# Minibinder mutations against a Bacillota type VI secretion protein

The target was a type VI secretion protein from Bacillota.

Target sequence: MSNLEKRALRAGSFVHNNGKVLRTVNILRLKYNKLTGVQSVLEDDGIAEDEFLDSVNFLAEEGYIHLRRISNKEPAALADTDYTALEAKLTGKGIRLLAGGIEDDMIEV

Starting binder sequence: NEELRRLRRRAKQKKKNFQFDLRITGKLVPRFRRASSPGDPEANRIIAQLFSAMDQYRIQIELNQARADELEFLLDQ

In silico complex, binder last:
Amino acid sequence: MSNLEKRALRAGSFVHNNGKVLRTVNILRLKYNKLTGVQSVLEDDGIAEDEFLDSVNFLAEEGYIHLRRISNKEPAALADTDYTALEAKLTGKGIRLLAGGIEDDMIEV
Amino acid sequence: NEELRRLRRRAKQKKKNFQFDLRITGKLVPRFRRASSPGDPEANRIIAQLFSAMDQYRIQIELNQARADELEFLLDQ
């Protein structure tokens, strides 16, 4: 497989992975969900850890999920904190995306 | 024709995503129940919302299928 084909496949996977991560966090929408739990079930379905973290970072940066530390419930970022110490919950923007109120071509919902 | 193909692709995608979500739900909910006290009203509320959201998603998939079927019928007229 060529390098160009590999990049195209990774780009397509990124869009699918973003949707899968967002929808997984949405399953128990009314609580914060530990990222270790989300990562574990998605790894079983073939999303590698680095791909998972790429999608989590994108969703947090775009405001679709909110990340916080499990220990003290303070907002946090992947750049500053190991994901094993973080939990996520959908923001209102994330909920509107899933309901169809906004669109993002980088996320397959 | 082209609109029908687009509607069919979207319906298939939504159905595939729903099946994925069902599989993930089957892994997450038992873990959540094991971590919760029996009869916990907050846990019950969280799970009730989940089932309501799944029903709404299923209904949307059925409506999208019906829209595609209706367009196909009209194009055959």
């Amino acid at each position: 497989m060529s390098n160009l084909e590999k990049r195209a496949l990774r780009a397509g996977s990124f869009v699918h992975n973003n949707g899968k991560v967002l929808r997984t966090v949405n399953i128990l929408r009314l609580k914060y969900n530990k990222l270790t739990g989300v990562q574990s079930v998605l790894e079983d379905d073939g999303i590698a850890e680095d791909e998972f973290l790429d999608s989590v970072n994108f969703l947090a940066e775009e405001g679709y999920i909110h990340l916080r530390r499990i220990s003290n419930k303070e907002p946090a970022a992947l750049a500053d904190t190991d994901y094993t110490a973080l939990e996520a919950k959908l923001t209102g923007k994330g909920i509107r995306l899933l309901a169809g109120g906004i669109e993002d071509d980088m996320i397959e919902v | 024709n082209e609109e029908l193909r687009r509607l069919r692709r979207r319906a298939k995608q939504k159905k595939k995503n729903f099946q994925f979500d069902l599989r993930i739900t089957g892994k997450l909910v038992p873990r959540f129940r094991r971590a919760s006290s029996p009869g916990d009203p907050e846990a019950n509320r969280i799970i009730a919302q989940l089932f309501s959201a799944m029903d709404q998603y299923r209904i949307q998939i059925e409506l999208n299928q019906a829209r595609a079927d209706e367009l196909e019928f009209l194009l055959d007229q």

All structures and binding outcomes here were computed, and none was measured.

## Round 1: D21Q

The binder was modified through D21Q, and its predicted affinity for the target fell sharply. In the starting design, D21 on binder helix 1 lay against target R23 and formed a salt bridge with it. With glutamine there, the complex could not be modelled reliably. Glutamine is polar but uncharged, which suggested that the charge pairing mattered. The starting design remained the current lead.

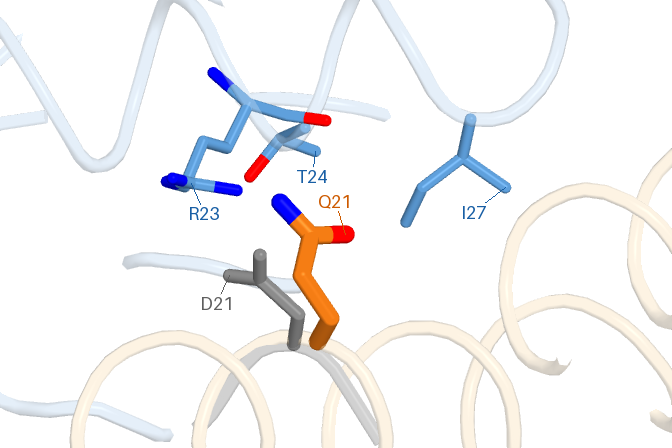
Binder mutation D21Q, with the old side chain in gray, the new one in orange, and target R23, T24 and I27 in blue. Each close-up shows one of several predicted models, with close polar atoms joined by dashes; the text goes by what most predictions agree on, which may be fewer bonds.

## Round 2: T25L

When T25L was applied to the binder, predicted binding stayed about flat. Threonine and leucine at this helix 1 position both rested on target I27, so the larger hydrophobic side chain found no new partner. Elsewhere, gains such as a hydrogen bond from binder N17 to target E108 came with losses such as the contact between binder F32 and target L28. The mutation was not kept.

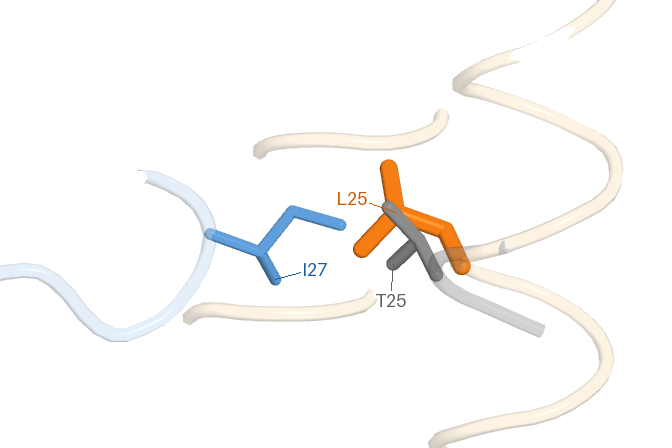
Binder mutation T25L beside target I27.

## Round 3: I24Y

Introducing I24Y gave a steep decline in predicted binding. Binder I24, on helix 1, had nestled among target T24, I27 and V41, whereas the tyrosine variant had no dependable placement on the target. A long ring with a polar tip was probably too bulky for this largely nonpolar site. The current lead kept I24.

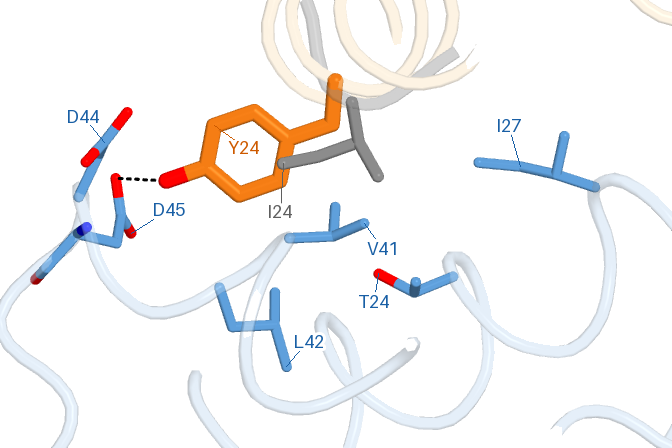
Binder mutation I24Y with target T24, I27, V41, L42, D44 and D45.

## Round 4: F20R

Carrying F20R, the binder was predicted to bind the target less readily. The phenylalanine on helix 1 had lain across target K20, L42 and D45. Arginine formed a salt bridge with target D45, but it lost L42 and brought its positive charge close to that of K20. Binder K27 also lost its own bridge to target D45. The new ion pair apparently could not make up for poorer packing and charge repulsion, and the mutation was dropped.

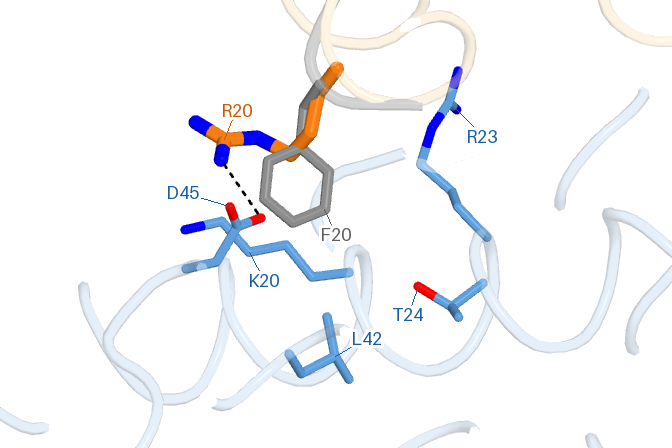
Binder mutation F20R with target K20, R23, T24, L42 and D45.

## Round 5: Q49I

When Q49I was put into the binder, computed affinity for the target fell. This helix 2 position touched target L30 both before and after the mutation, but nearby binder I46 lost its contacts with target L28 and K31. The branched isoleucine may have disturbed how that stretch of helix met the target. The current lead retained Q49.

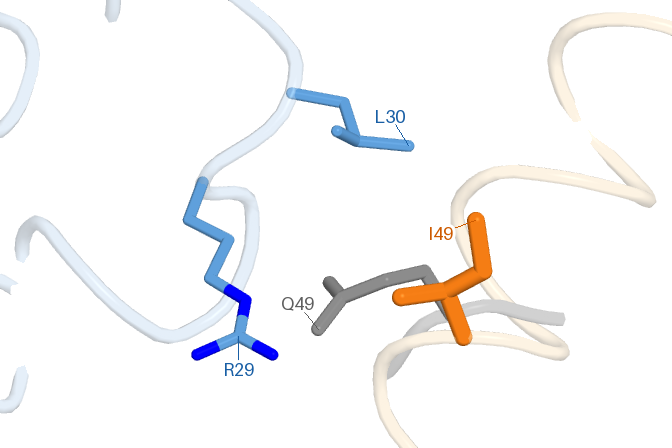
Binder mutation Q49I near target R29 and L30.

## Round 6: K27E

The binder was altered through K27E, and its modelled affinity dropped steeply. On helix 1, K27 had leaned on target V41 and formed salt bridges with target D44 and D45. Glutamate kept none of these contacts and placed a negative charge near D44. Repulsion from this acidic patch of the target was a likely cause of the decline. The mutation was discarded.

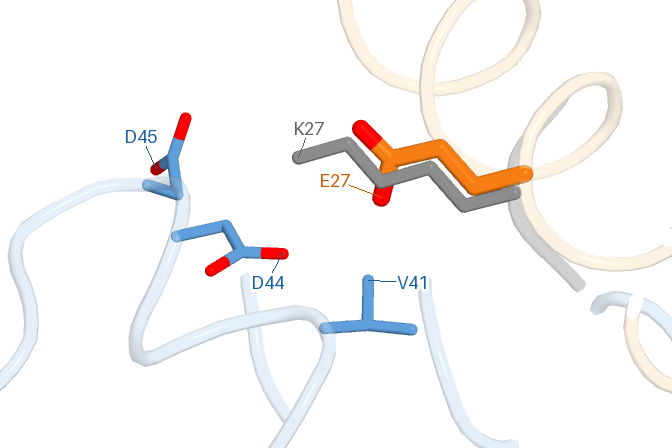
Binder mutation K27E with target V41, D44 and D45.

## Round 7: D21L

With D21L applied to the binder, predicted binding went down. Leucine still lay against target R23 and also reached target I27, but it could not form the salt bridge that aspartate had made with R23. As with glutamine, removing the charge appeared costly, although the added nonpolar contact may have softened the loss here. D21 stayed in the current lead.

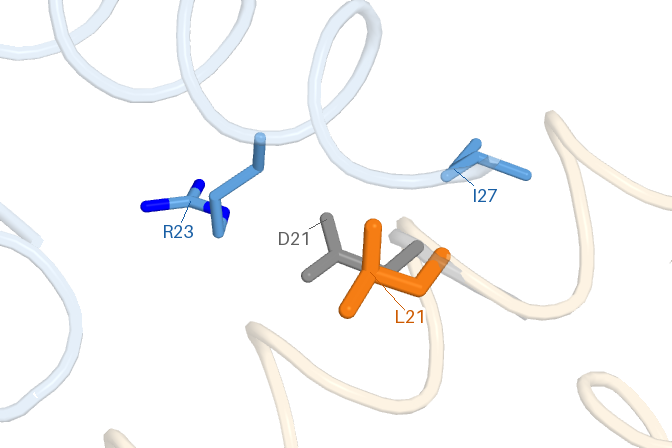
Binder mutation D21L beside target R23 and I27.

## Round 8: R31E

Introducing R31E produced no real shift in predicted binding. Binder R31, on helix 1, had only grazed target G37, S40 and V41, and glutamate merely brushed V41. In this design the side chain seemed too loosely engaged for a charge reversal to matter. The starting design was still the current lead.

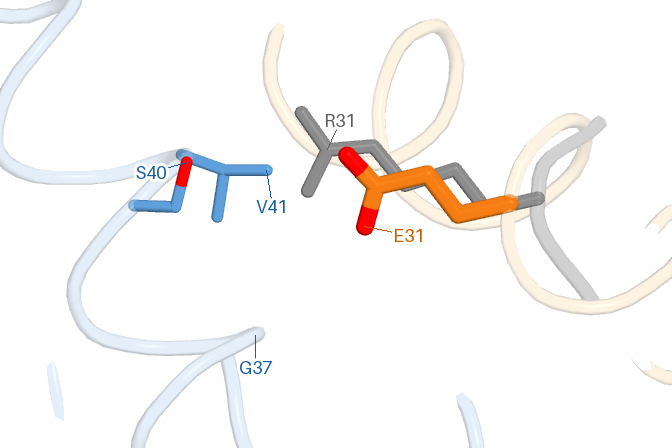
Binder mutation R31E with target G37, S40 and V41.

## Round 9: I24F

Bearing I24F, the binder was expected to bind the target far less readily. Isoleucine had fitted against target T24, I27 and V41, but phenylalanine yielded no trustworthy model of the complex. Since phenylalanine lacks the hydroxyl of tyrosine and also fared badly, the size or shape of the ring was the likelier problem in both cases. The mutation was set aside.

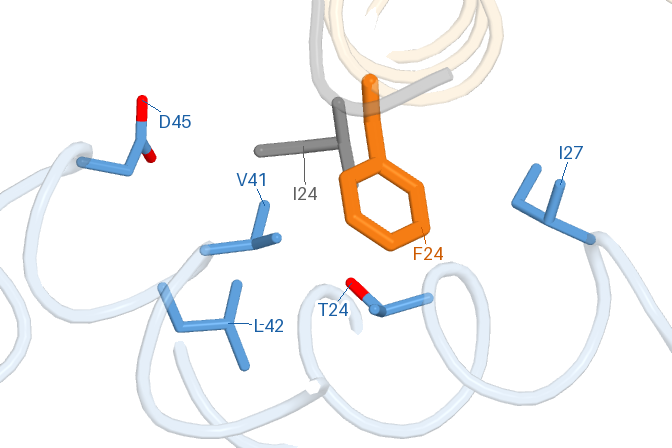
Binder mutation I24F with target T24, I27, V41, L42 and D45.

## Round 10: F20V

When F20V went into the binder, predicted affinity fell a long way. Valine kept the contact with target K20 but did not reach target L42 or D45 as the ring had. Other contacts shifted too, with binder I24 gaining target L42 and losing target I27. Together with F20R, this suggested that the position needed a side chain that was both large and nonpolar. F20 was retained.

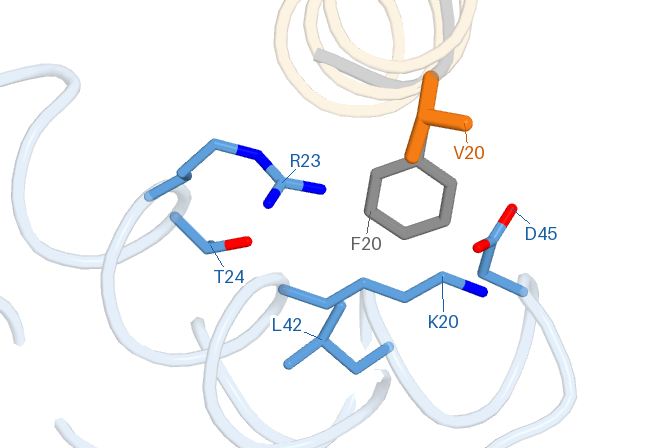
Binder mutation F20V with target K20, R23, T24, L42 and D45.

## Round 11: K27H

The binder was modified through K27H, and its predicted affinity for the target rose. Lysine had touched target V41 and bridged to target D44 and D45, while histidine made no consistent contact. Binder R31 now settled on target V41 and paired with D44, and binder L50 reached target L28, although some packing was lost elsewhere.

The contacts of histidine itself did not explain the gain, which may have come from these rearrangements. The lysine salt bridges were apparently dispensable, so K27E had probably suffered more from adding a negative charge than from removing a positive one. The K27H design became the current lead.

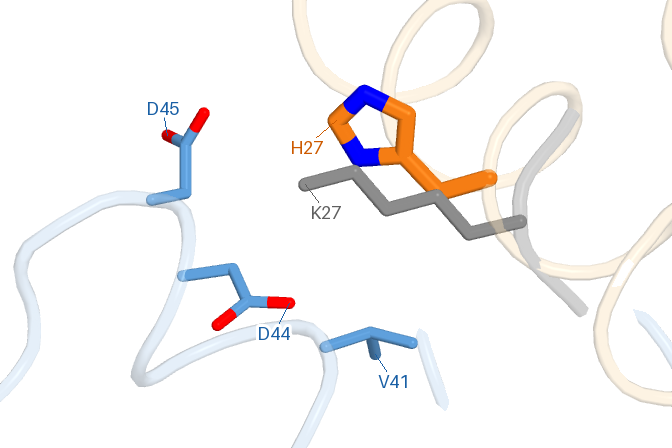
Binder mutation K27H with target V41, D44 and D45.

## Round 12: R31Y

When R31Y was applied to the current lead, computed binding went up. In that design, R31 had a hydrogen bond to target S40, a contact with V41 and a salt bridge with D44. Tyrosine exchanged these for packing against target G37. Binder H27 also came to rest on target V41, and binder I24 regained target T24 while losing I27.

Glycine has no side chain and leaves an open patch on a helix, which a flat ring may have covered better than arginine or glutamate could. R31Y was carried forward with K27H as the current lead.

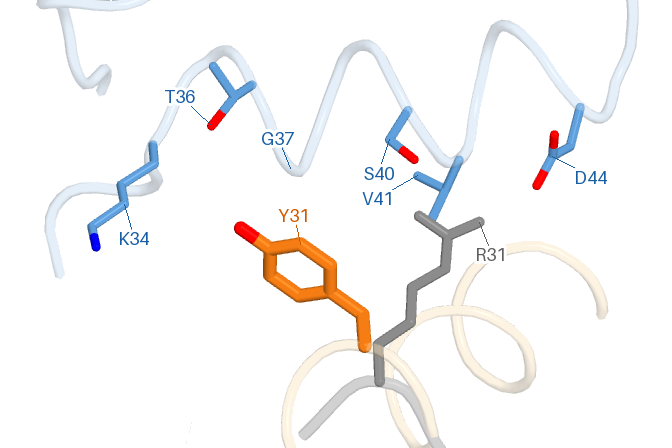
Binder mutation R31Y with target K34, T36, G37, S40, V41 and D44.

## Round 13: I46E

Introducing I46E brought a decline in modelled binding. Isoleucine, on binder helix 2, had sat against target L28. Glutamate instead lay along target K31 and formed a salt bridge with it. That ion pair was apparently worth less than the hydrophobic contact it replaced, and the mutation was not adopted.

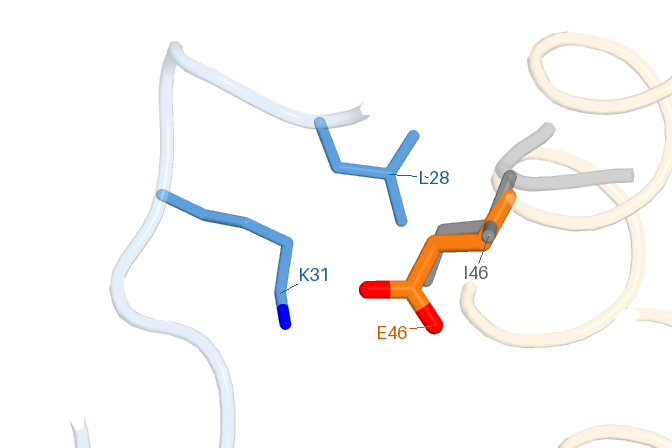
Binder mutation I46E beside target L28 and K31.

## Round 14: I46K

Carrying I46K, the binder was predicted to bind the target much less readily. Lysine gave up the contact with target L28 and found no lasting partner. Farther away, the hydrogen bond to target E108 passed from binder N17 to binder Q13. Both charged replacements of I46 lost its nonpolar packing, and lysine may have fared worse because it could not pair with the positive target K31. The current lead kept I46.

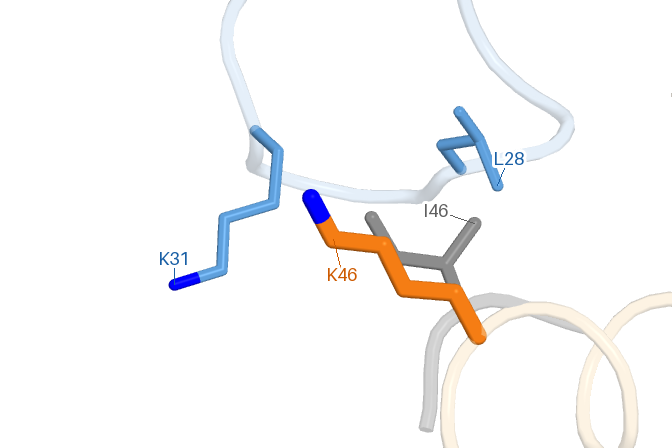
Binder mutation I46K beside target L28 and K31.

## Round 15: D21L

When D21L was put into the binder again, now alongside K27H and R31Y, predicted affinity fell sharply. Aspartate had kept its packing and salt bridge with target R23, and this time the leucine variant could not be placed with confidence. The result again pointed to a need for the negative charge, though no contacts were available to explain why the penalty was larger than in round 7. The mutation was dropped.

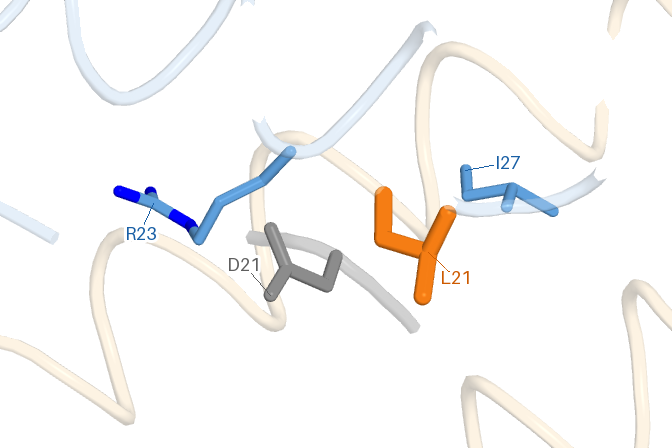
Binder mutation D21L, laid onto the earlier design's pose, with target R23 and I27.

## Round 16: H27A

The binder was altered through H27A, and its predicted affinity held roughly steady. Alanine touched target V41 just as histidine had. Elsewhere, binder Q13 and N17 lost contacts with target E108, binder F20 traded target D45 for target R23, and binder I24 regained target I27. The histidine ring therefore seemed to offer little that a small neutral side chain could not. The current lead was unchanged.

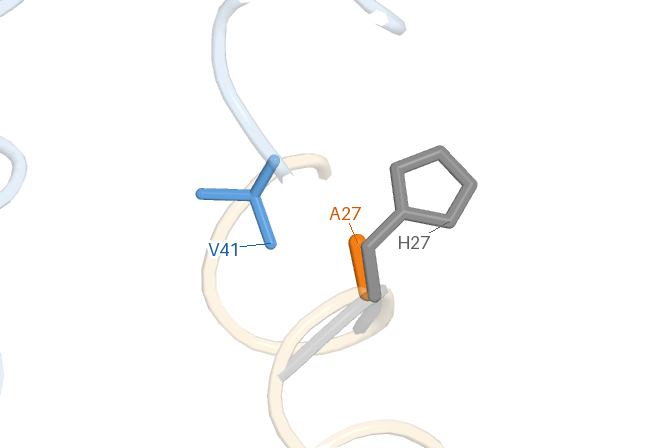
Binder mutation H27A beside target V41.

## The final design

The best design overall carried K27H and R31Y. It was predicted to bind better than the starting design, and its interface was modelled with confidence.

Final binder sequence: NEELRRLRRRAKQKKKNFQFDLRITGHLVPYFRRASSPGDPEANRIIAQLFSAMDQYRIQIELNQARADELEFLLDQ

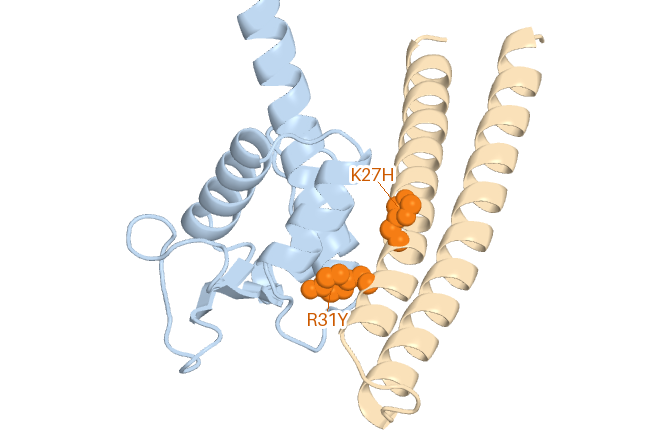
The whole final complex, with the target in pale blue, the binder in pale orange, and the side chains changed by K27H and R31Y as orange spheres.

## What this target wanted from a binder

The predictions favored an interface built on binder F20, D21 and I24 in helix 1. Position 20 did best with a large aromatic side chain spanning target K20, L42 and D45. Position 21 called for a negative charge opposite target R23, and position 24 for a compact aliphatic side chain against target T24 and V41. On helix 2, the predictions favored hydrophobic I46 against target L28.

Around that core, they favored histidine or alanine at binder position 27 and, with H27 in place, tyrosine at position 31 over target G37. Binder position 25 accepted either threonine or leucine against target I27. The final model also had salt bridges from binder R10 to target E108 and from binder R23 to target D45, though neither binder position was mutated.

The binder changes to avoid, according to the predictions, were a small or positive side chain at 20, loss of the charge at 21, an aromatic ring at 24, an acid at 27, a charge of either sign at 46, and isoleucine at 49. At both 20 and 46, trading hydrophobic packing for a new salt bridge lowered predicted binding.